User: How does this starting nanobody sit on its target, a nuclear transport factor 2 family protein from Hyphomicrobiales?

Target: MPMFEDQIWRSEERLWLEGPAAYGELLHELCVMVFPAPVGILQGDAIIESLRGVPRWQGVTMTDKLLREPNSDTAMLAYKAEGRRQGSPPYHAYCSSSYVRRGDRWQMTHHQQTPAG

Starting nanobody: QVQLVESGGGSVQAGGSLRLSCAASGSTISNYVIGWFRQAPGKEREGVAALNGRSGSTYYANSVKGRFTVSLDNAKNTVYLQMNSLKPEDTALYYCAAMSLVEGYFPYPQGYPYWGQGTQVTVSA

Structure prediction before any mutation:
């Protein structure tokens, strides 16, 4: 049973719930994130800087989870997210992410959200 | 923590104009998307316009395109919503809201953790 799958899904969850320190740990330095308008494409320090002083999601549920391994050093994820925070209705999006293995760690190289309404 | 205060609401006749202000304090707008939302009585809160504080990019709901313009004054840390050619259907309580660049989708209020108290716009026929 590949333990890296649990590590990757846990990393994905942490990136919803945790702040800049988790991003510094879990993102590959070349990571690109793609969000719908008006955010668009984020890369480099803009990703971590956009999180400073901002509350994160208080909960996330990931369903329709799919993980694919084109090779032993690469993983691709797809899932439907429900992000929750107190005082607001839930946010729903279909998401995709990619990770590469660097030693014993997996780091995110790409993330994209498509709102589901 | 960013705090937002709206101003500039009021009453105007159809065809008129108003400019709303969203003054931010406690943080610079460059770290956020600033969204304008409105809520008419008995209706759901809906997204109207948004501005990416880092890139300056702007976005509009179809119902207001060509009539409303959002802009930023960095020196005042303030976002404006210029509303032209107002219609009775634009009558609502208008809010500004702020969200992280990493979390956002206009016109989705769920993505915005910070909200102002609202300013009323009333457009008479």
């Amino acid at each position: 049973m590949p333990m890296f799958e649990d590590q990757i899904w846990r990393s994905e969850e942490r990136l919803w719930l945790e702040g800049p320190a988790a991003y510094g740990e879990l993102l590959h330095e070349l990571c690109v994130m793609v969000f719908p308008a008006p955010v668009g494409i984020l890369q480099g320090d803009a990703i971590i800087e956009s999180l400073r002083g901002v509350p994160r999601w208080q909960g996330v549920t990931m369903t329709d989870k799919l993980l694919r391994e084109p090779n032993s050093d690469t993983a691709m994820l797809a899932y439907k997210a429900e992000g929750r925070r107190q005082g607001s209705p839930p946010y729903h999006a279909y998401c995709s992410s990619s990770y590469v293995r660097r030693g014993d760690r997996w780091q995110m190289t790409h993330h994209q959200q498509t709102p589901a309404g | 923590q960013v705090q937002l205060v709206e101003s500039g609401g009021g009453s105007v006749q159809a065809g008129g104009s108003l400019r709303l202000s969203c003054a931010a304090s406690g943080s610079t707008i460059s770290n956020y998307v600033i969204g304008w939302f409105r809520q008419a009585p008995g209706k759901e809160r809906e997204g109207v316009a948004a501005l990416n504080g880092r890139s300056g990019s702007t976005y509009y709901a179809n119902s207001v395109k060509g009539r409303f313009t959002v802009s930023l004054d960095n020196a005042k840390n303030t976002v404006y919503l210029q509303m032209n050619s107002l219609k009775p259907e634009d009558t609502a309580l208008y809010y500004c809201a702020a969200m992280s660049l990493v979390e956002g989708y206009f016109p989705y209020p769920q993505g915005y953790p910070y909200w102002g108290q609202g300013t009323q716009v009333t457009v008479s026929a």

Reply: Mostly through CDR3. With residues numbered sequentially along each chain, its Val102 packs on the target's Phe35, Ile47 and Leu51, Glu103 forms salt bridges with the target's Arg56 and Arg85, and Phe106 makes a backbone hydrogen bond to the target's Ala37. From CDR2, Asn52 hydrogen-bonds to the target backbone at Pro38 and Val39. All structures and binding effects here are model predictions, and experiments could show otherwise.

User: What do the nanobody edits Y105F and Q110E do?

Reply: The modelled interface improves, and both enter the baseline. In CDR3, Phe105 keeps the tyrosine's contacts with the target's Pro36 and Pro115 and adds Tyr91, while Glu110 packs on the target's Pro89, Pro90 and Tyr91 as glutamine did. Dropping a hydroxyl may suit these nonpolar neighbours, but either edit could be responsible.

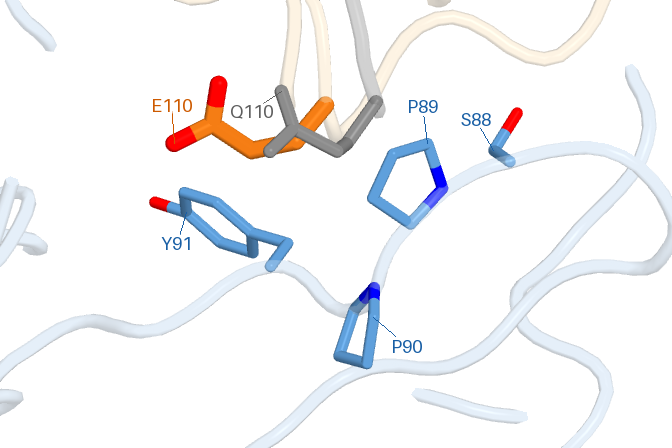
Q110E beside the target's Pro89, Pro90 and Tyr91, with the old side chain gray, the new one orange and target residues blue. These views use one predicted model apiece and draw its polar contacts as dashes; the text follows the consensus of the predictions, so the two can differ.

User: What about S57G, V102I and P113A?

Reply: This variant is predicted to bind more weakly, with no reliable pose to inspect. Ser57 in CDR2 only grazed the target's Pro38, whereas Pro113 in CDR3 rested on its Pro55 and Arg85. Losing proline could loosen the loop, though the valine's enlargement to isoleucine clouds the cause.

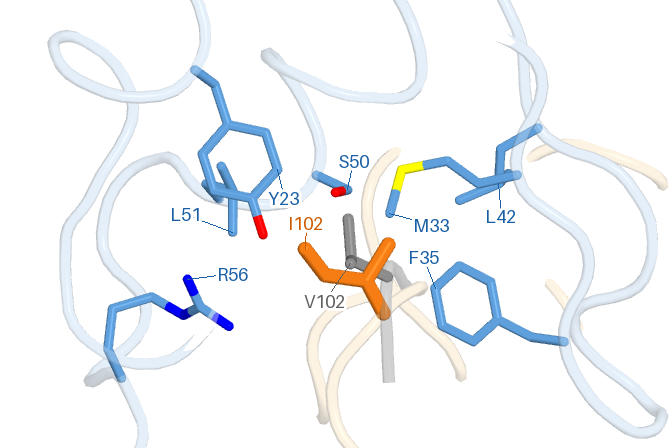
V102I among the target's Tyr23, Phe35 and Leu51.

User: And G104N, E110D and Y112F, all in CDR3?

Reply: The modelled interface deteriorates sharply, and the nanobody's placement becomes uncertain. Gly104 lay close to the target's Pro36 and Val39, and Tyr112 brushed its Arg85 and Ser88. Asparagine may not fit where glycine did, or the shorter aspartate may miss the target's Pro89 to Tyr91 stretch.

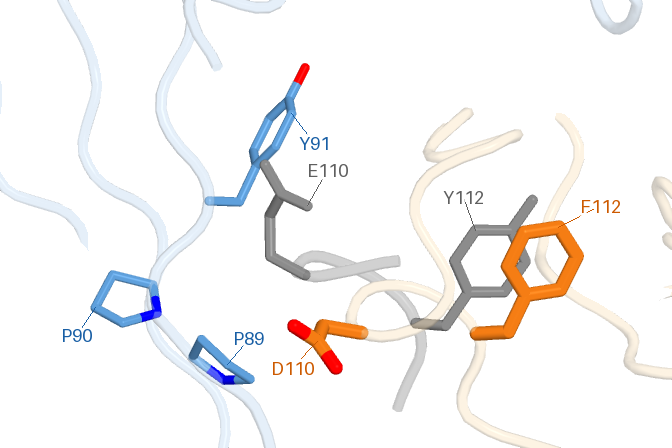
E110D and Y112F with the target's Pro89, Pro90 and Tyr91.

User: Suppose CDR3 gets large aromatics: V102W, E110F and P113W.

Reply: That is expected to be a much weaker binder. All three original residues packed against the target, so the bulky rings may crowd it, but without a trustworthy pose that is only an inference.

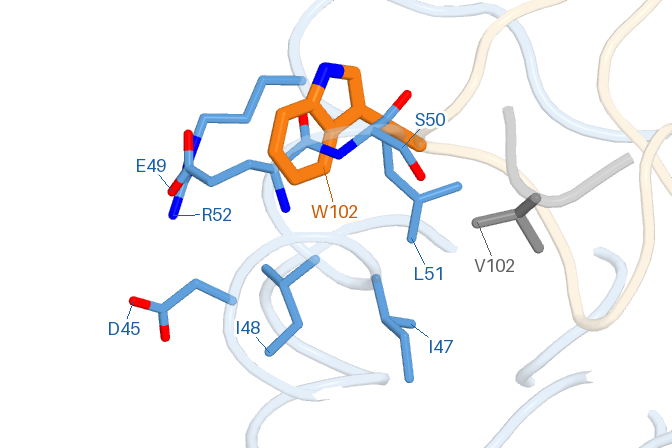
V102W, laid onto the baseline's pose, near the target's Ile47, Ser50 and Leu51.

User: How does V102I fare with Y108R?

Reply: Predicted binding is essentially unchanged, so the baseline stays. Ile102 keeps the target's Phe35 and Leu51 and trades Ile47 for Tyr23. Nearby in CDR3, Arg108 touches the target's Gly117 where tyrosine touched Pro115, and Glu110 loses the target's Pro90 and Tyr91. The edits might be individually neutral or might cancel.

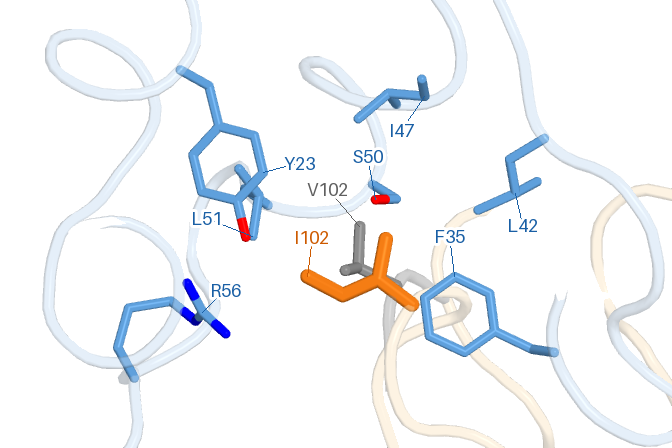
V102I with the target's Tyr23, Phe35, Ile47 and Leu51.

User: What happens with Y32F, G104L and F105Y?

Reply: Together they are predicted to weaken binding greatly, leaving no dependable pose. Tyr32 in CDR1 had packed on the target's Val54, and Phe105 on its Pro36, Tyr91 and Pro115. This is the second large setback involving Gly104, which suggests a need for glycine's small size or flexibility without isolating it.

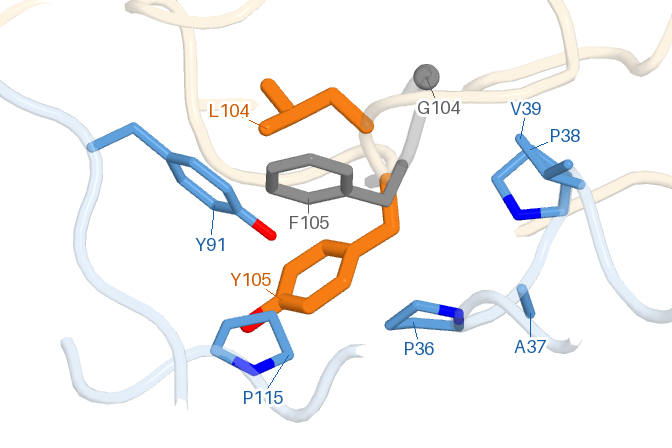
F105Y and G104L beside the target's Pro36, Val39, Tyr91 and Pro115.

User: Take S100L, F106Y and P113R.

Reply: Binding is predicted to be far weaker, and the complex is too uncertain to show new contacts. In the baseline, Ser100 of CDR3 lies against the target's Val54, where leucine may be too big. Arginine at 113 would also bring positive charge toward the target's Arg85. The added hydroxyl at 106 cannot be judged separately.

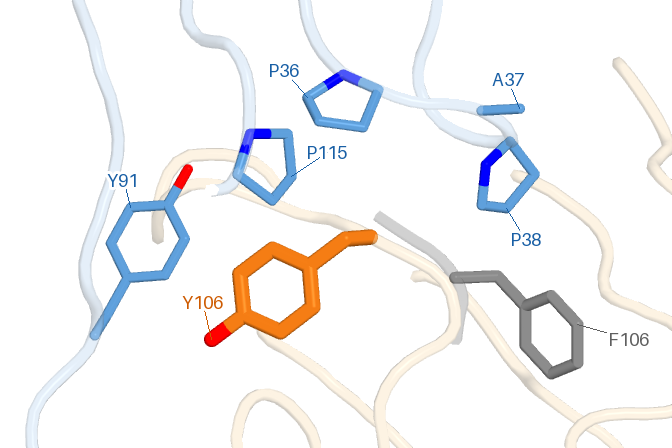
F106Y near the target's Pro36, Ala37 and Pro38.

User: What of V102Y, Y108W and P113E?

Reply: The modelled interface deteriorates, again without a settled pose. Tyrosine may overfill the valine's hydrophobic site, and tryptophan enlarges the ring lying on the target's Pro115. Glutamate might seem a good partner for the target's Arg85, but any such benefit does not rescue this combination.

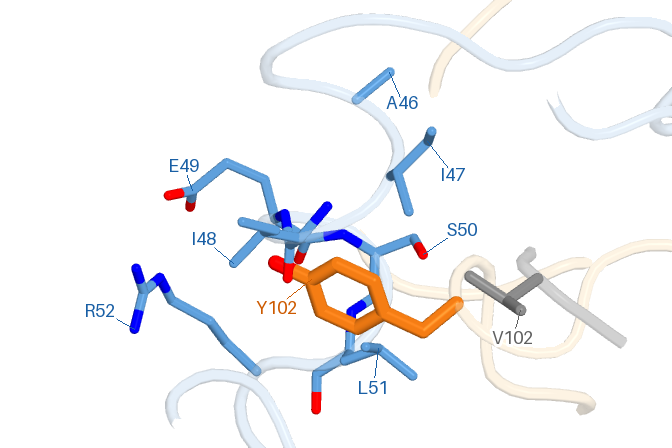
V102Y, overlaid on the baseline's pose, beside the target's Ile47, Ser50 and Leu51.

User: And V102L with F106R?

Reply: The pair is expected to make a weaker binder, whose position on the target is unclear. Leucine branches differently from valine and may fit the target's Phe35 and Leu51 less well. Alternatively, arginine may unsettle the backbone bond that Phe106 made to the target's Ala37.

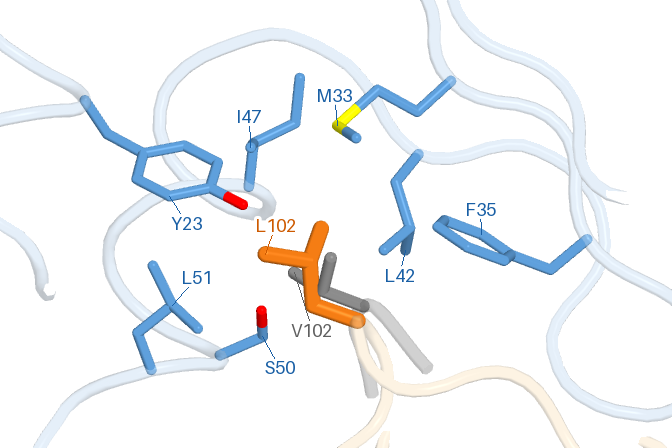
V102L among the target's Phe35, Ile47 and Leu51.

User: What comes of S55T, M99G and V102I?

Reply: This step is predicted to strengthen binding greatly, and all three edits join the baseline. Ile102 again reaches the target's Tyr23 in place of Ile47. Gly99 gives up methionine's packing on the target's Trp57, and position 55 in CDR2 has no steady contact before or after. Phe105 gains the target's Phe35 and Val39, and Glu110 takes over Gly111's backbone bond to the target's Arg85.

Since V102I brought no gain alongside Y108R, removing methionine may be what lets CDR3 settle better, though no variant tests that alone.

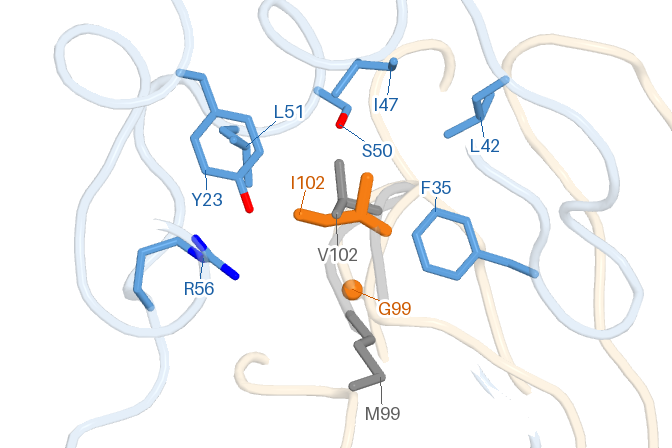
V102I and M99G with the target's Tyr23, Phe35, Leu51 and Arg56.

User: What if F105Y and E110Q restore the starting residues?

Reply: The design is predicted to bind more weakly. Yet Tyr105 keeps phenylalanine's packing and adds a hydrogen bond to the target's Gln113, and Gln110 adds bonds to the target backbone at Pro89 and Pro90. The nanobody's Arg54 and Leu101 lose the target's Ala46 and Leu42, respectively. These contacts do not clearly explain the result, but it agrees with the first step in favoring Phe105 and Glu110 as a pair.

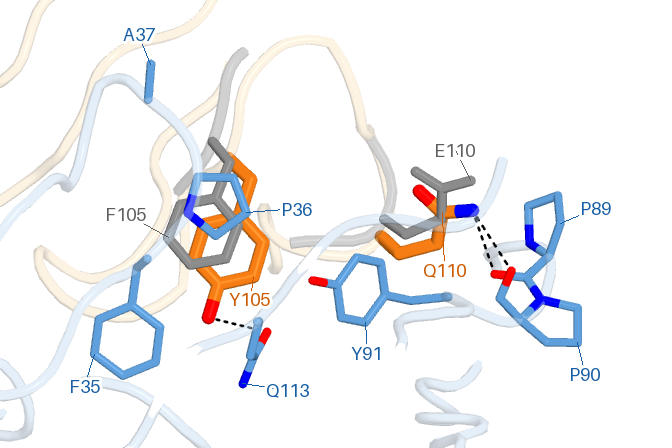
F105Y and E110Q with the target's Phe35, Pro89, Pro90, Tyr91 and Gln113.

User: How about F106L and G111R?

Reply: The modelled interface deteriorates badly. Leu106 loses the backbone bond to the target's Ala37. Where glycine made only glancing contact, Arg111 packs on the target's Trp57 and Tyr91 and hydrogen-bonds to Gln113. Meanwhile the nanobody's Ile102, Glu103 and Glu110 lose packing on Tyr23, Trp57 and Pro89, respectively, so arginine may gain its contacts by displacing the loop.

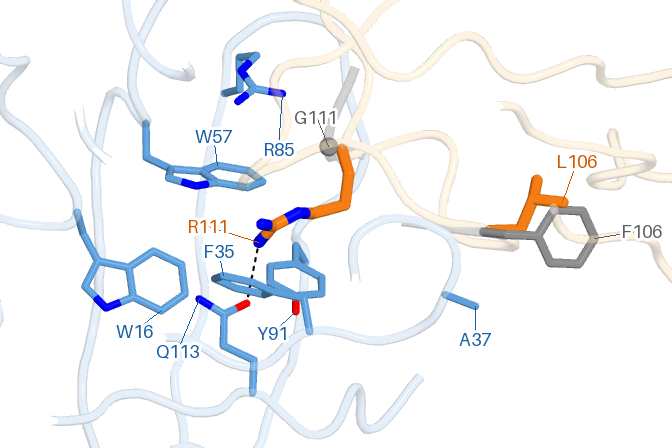
G111R and F106L near the target's Ala37, Trp57, Tyr91 and Gln113.

User: What do Y32M, R54N and F106Y do?

Reply: They are expected to give a stronger binder and are carried forward. Tyr106 preserves the backbone bond to the target's Ala37. Met32 and, in CDR2, Asn54 only skim the target's Val54 and Ala46, on which their predecessors packed. The nanobody's Ser100 also loses Val54, and Phe105 loses Tyr91. The contacts offer no explanation for the gain.

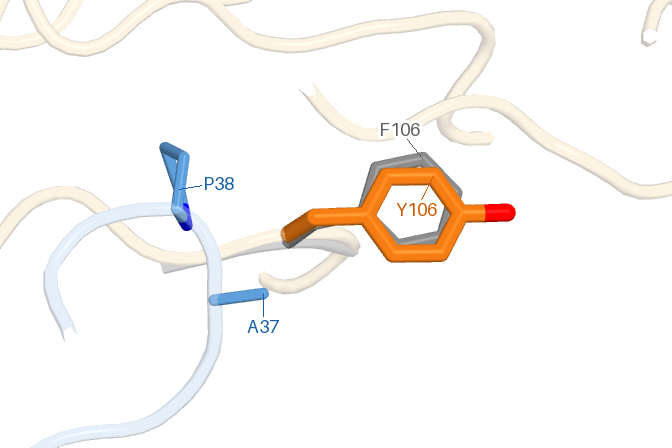
F106Y beside the target's Ala37 and Pro38.

User: And S57T with L101P?

Reply: Binding is predicted to weaken greatly. Thr57 packs on the target's Pro38, which serine merely grazed. In CDR3, Pro101 keeps leucine's contact with the target's Ser50 but loses Leu42, and the nanobody's Ser100 shifts from Ser50 to Val54. Proline shortens the hydrophobic reach and constrains the backbone, making it the likelier cause.

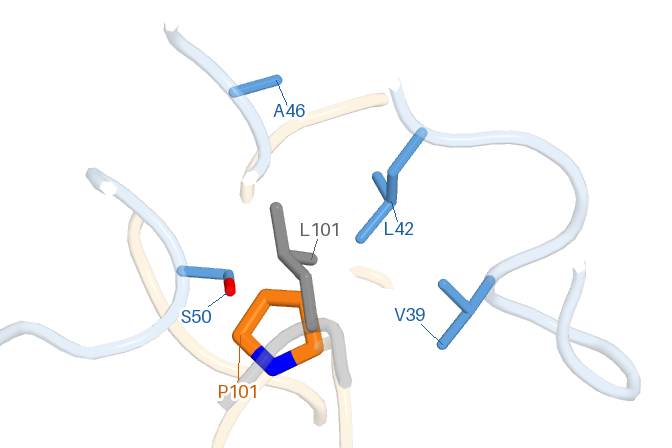
L101P near the target's Leu42, Ala46 and Ser50.

User: What about T55G and F105I?

Reply: This variant is expected to be a far weaker binder. Gly55 loses threonine's faint contact with the target's Pro38. Ile105 keeps the target's Phe35 and Pro36 but exchanges Val39 for Tyr91, while the nanobody's Tyr106 loses its bond to Ala37 and Val33 leaves Pro38. A flat ring at 105 may help seat this part of CDR3, although the glycine could also contribute.

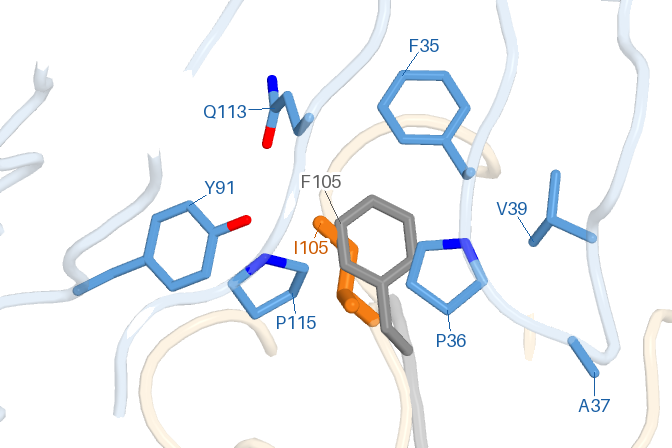
F105I among the target's Phe35, Pro36, Val39 and Tyr91.

User: Which design comes out best overall?

Reply: The baseline carrying Y32M, R54N, S55T, M99G, V102I, Y105F, F106Y and Q110E. Its interface is confidently modelled, and it is predicted to bind much more tightly than the start.

Final nanobody: QVQLVESGGGSVQAGGSLRLSCAASGSTISNMVIGWFRQAPGKEREGVAALNGNTGSTYYANSVKGRFTVSLDNAKNTVYLQMNSLKPEDTALYYCAAGSLIEGFYPYPEGYPYWGQGTQVTVSA

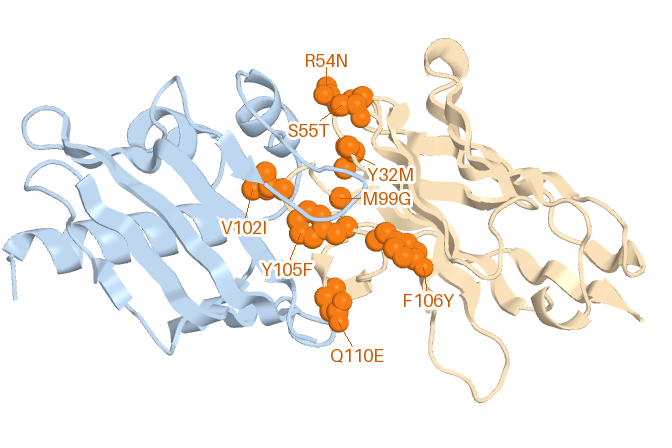
The whole final complex, with the target pale blue, the nanobody pale orange and side chains that differ from the start as orange spheres.

User: So what does this target want from a binder?

Reply: The predictions favor a hydrophobic CDR3 core: Leu101 on the target's Leu42 and Ser50, a compact branched residue such as Ile102 against Tyr23, Phe35 and Leu51, and Phe105 on Phe35, Pro36 and Val39. They favor an aromatic at 106, its backbone bonded to the target's Ala37, and Glu110 along the target's Pro89 to Tyr91.

The best design also keeps Glu103's salt bridges to the target's Arg56 and Arg85, Asn52's hold on Pro38 and Tyr114's bond to Gly53, though none of these nanobody positions was varied.

Because edits came in groups, the cautions are tentative. The predictions favor keeping glycine at nanobody positions 99, 104 and 111 and proline at 113, and avoiding large rings at 102, proline at 101 and nonaromatic residues at 105 or 106. Extra hydrogen bonds did not by themselves mean tighter predicted binding.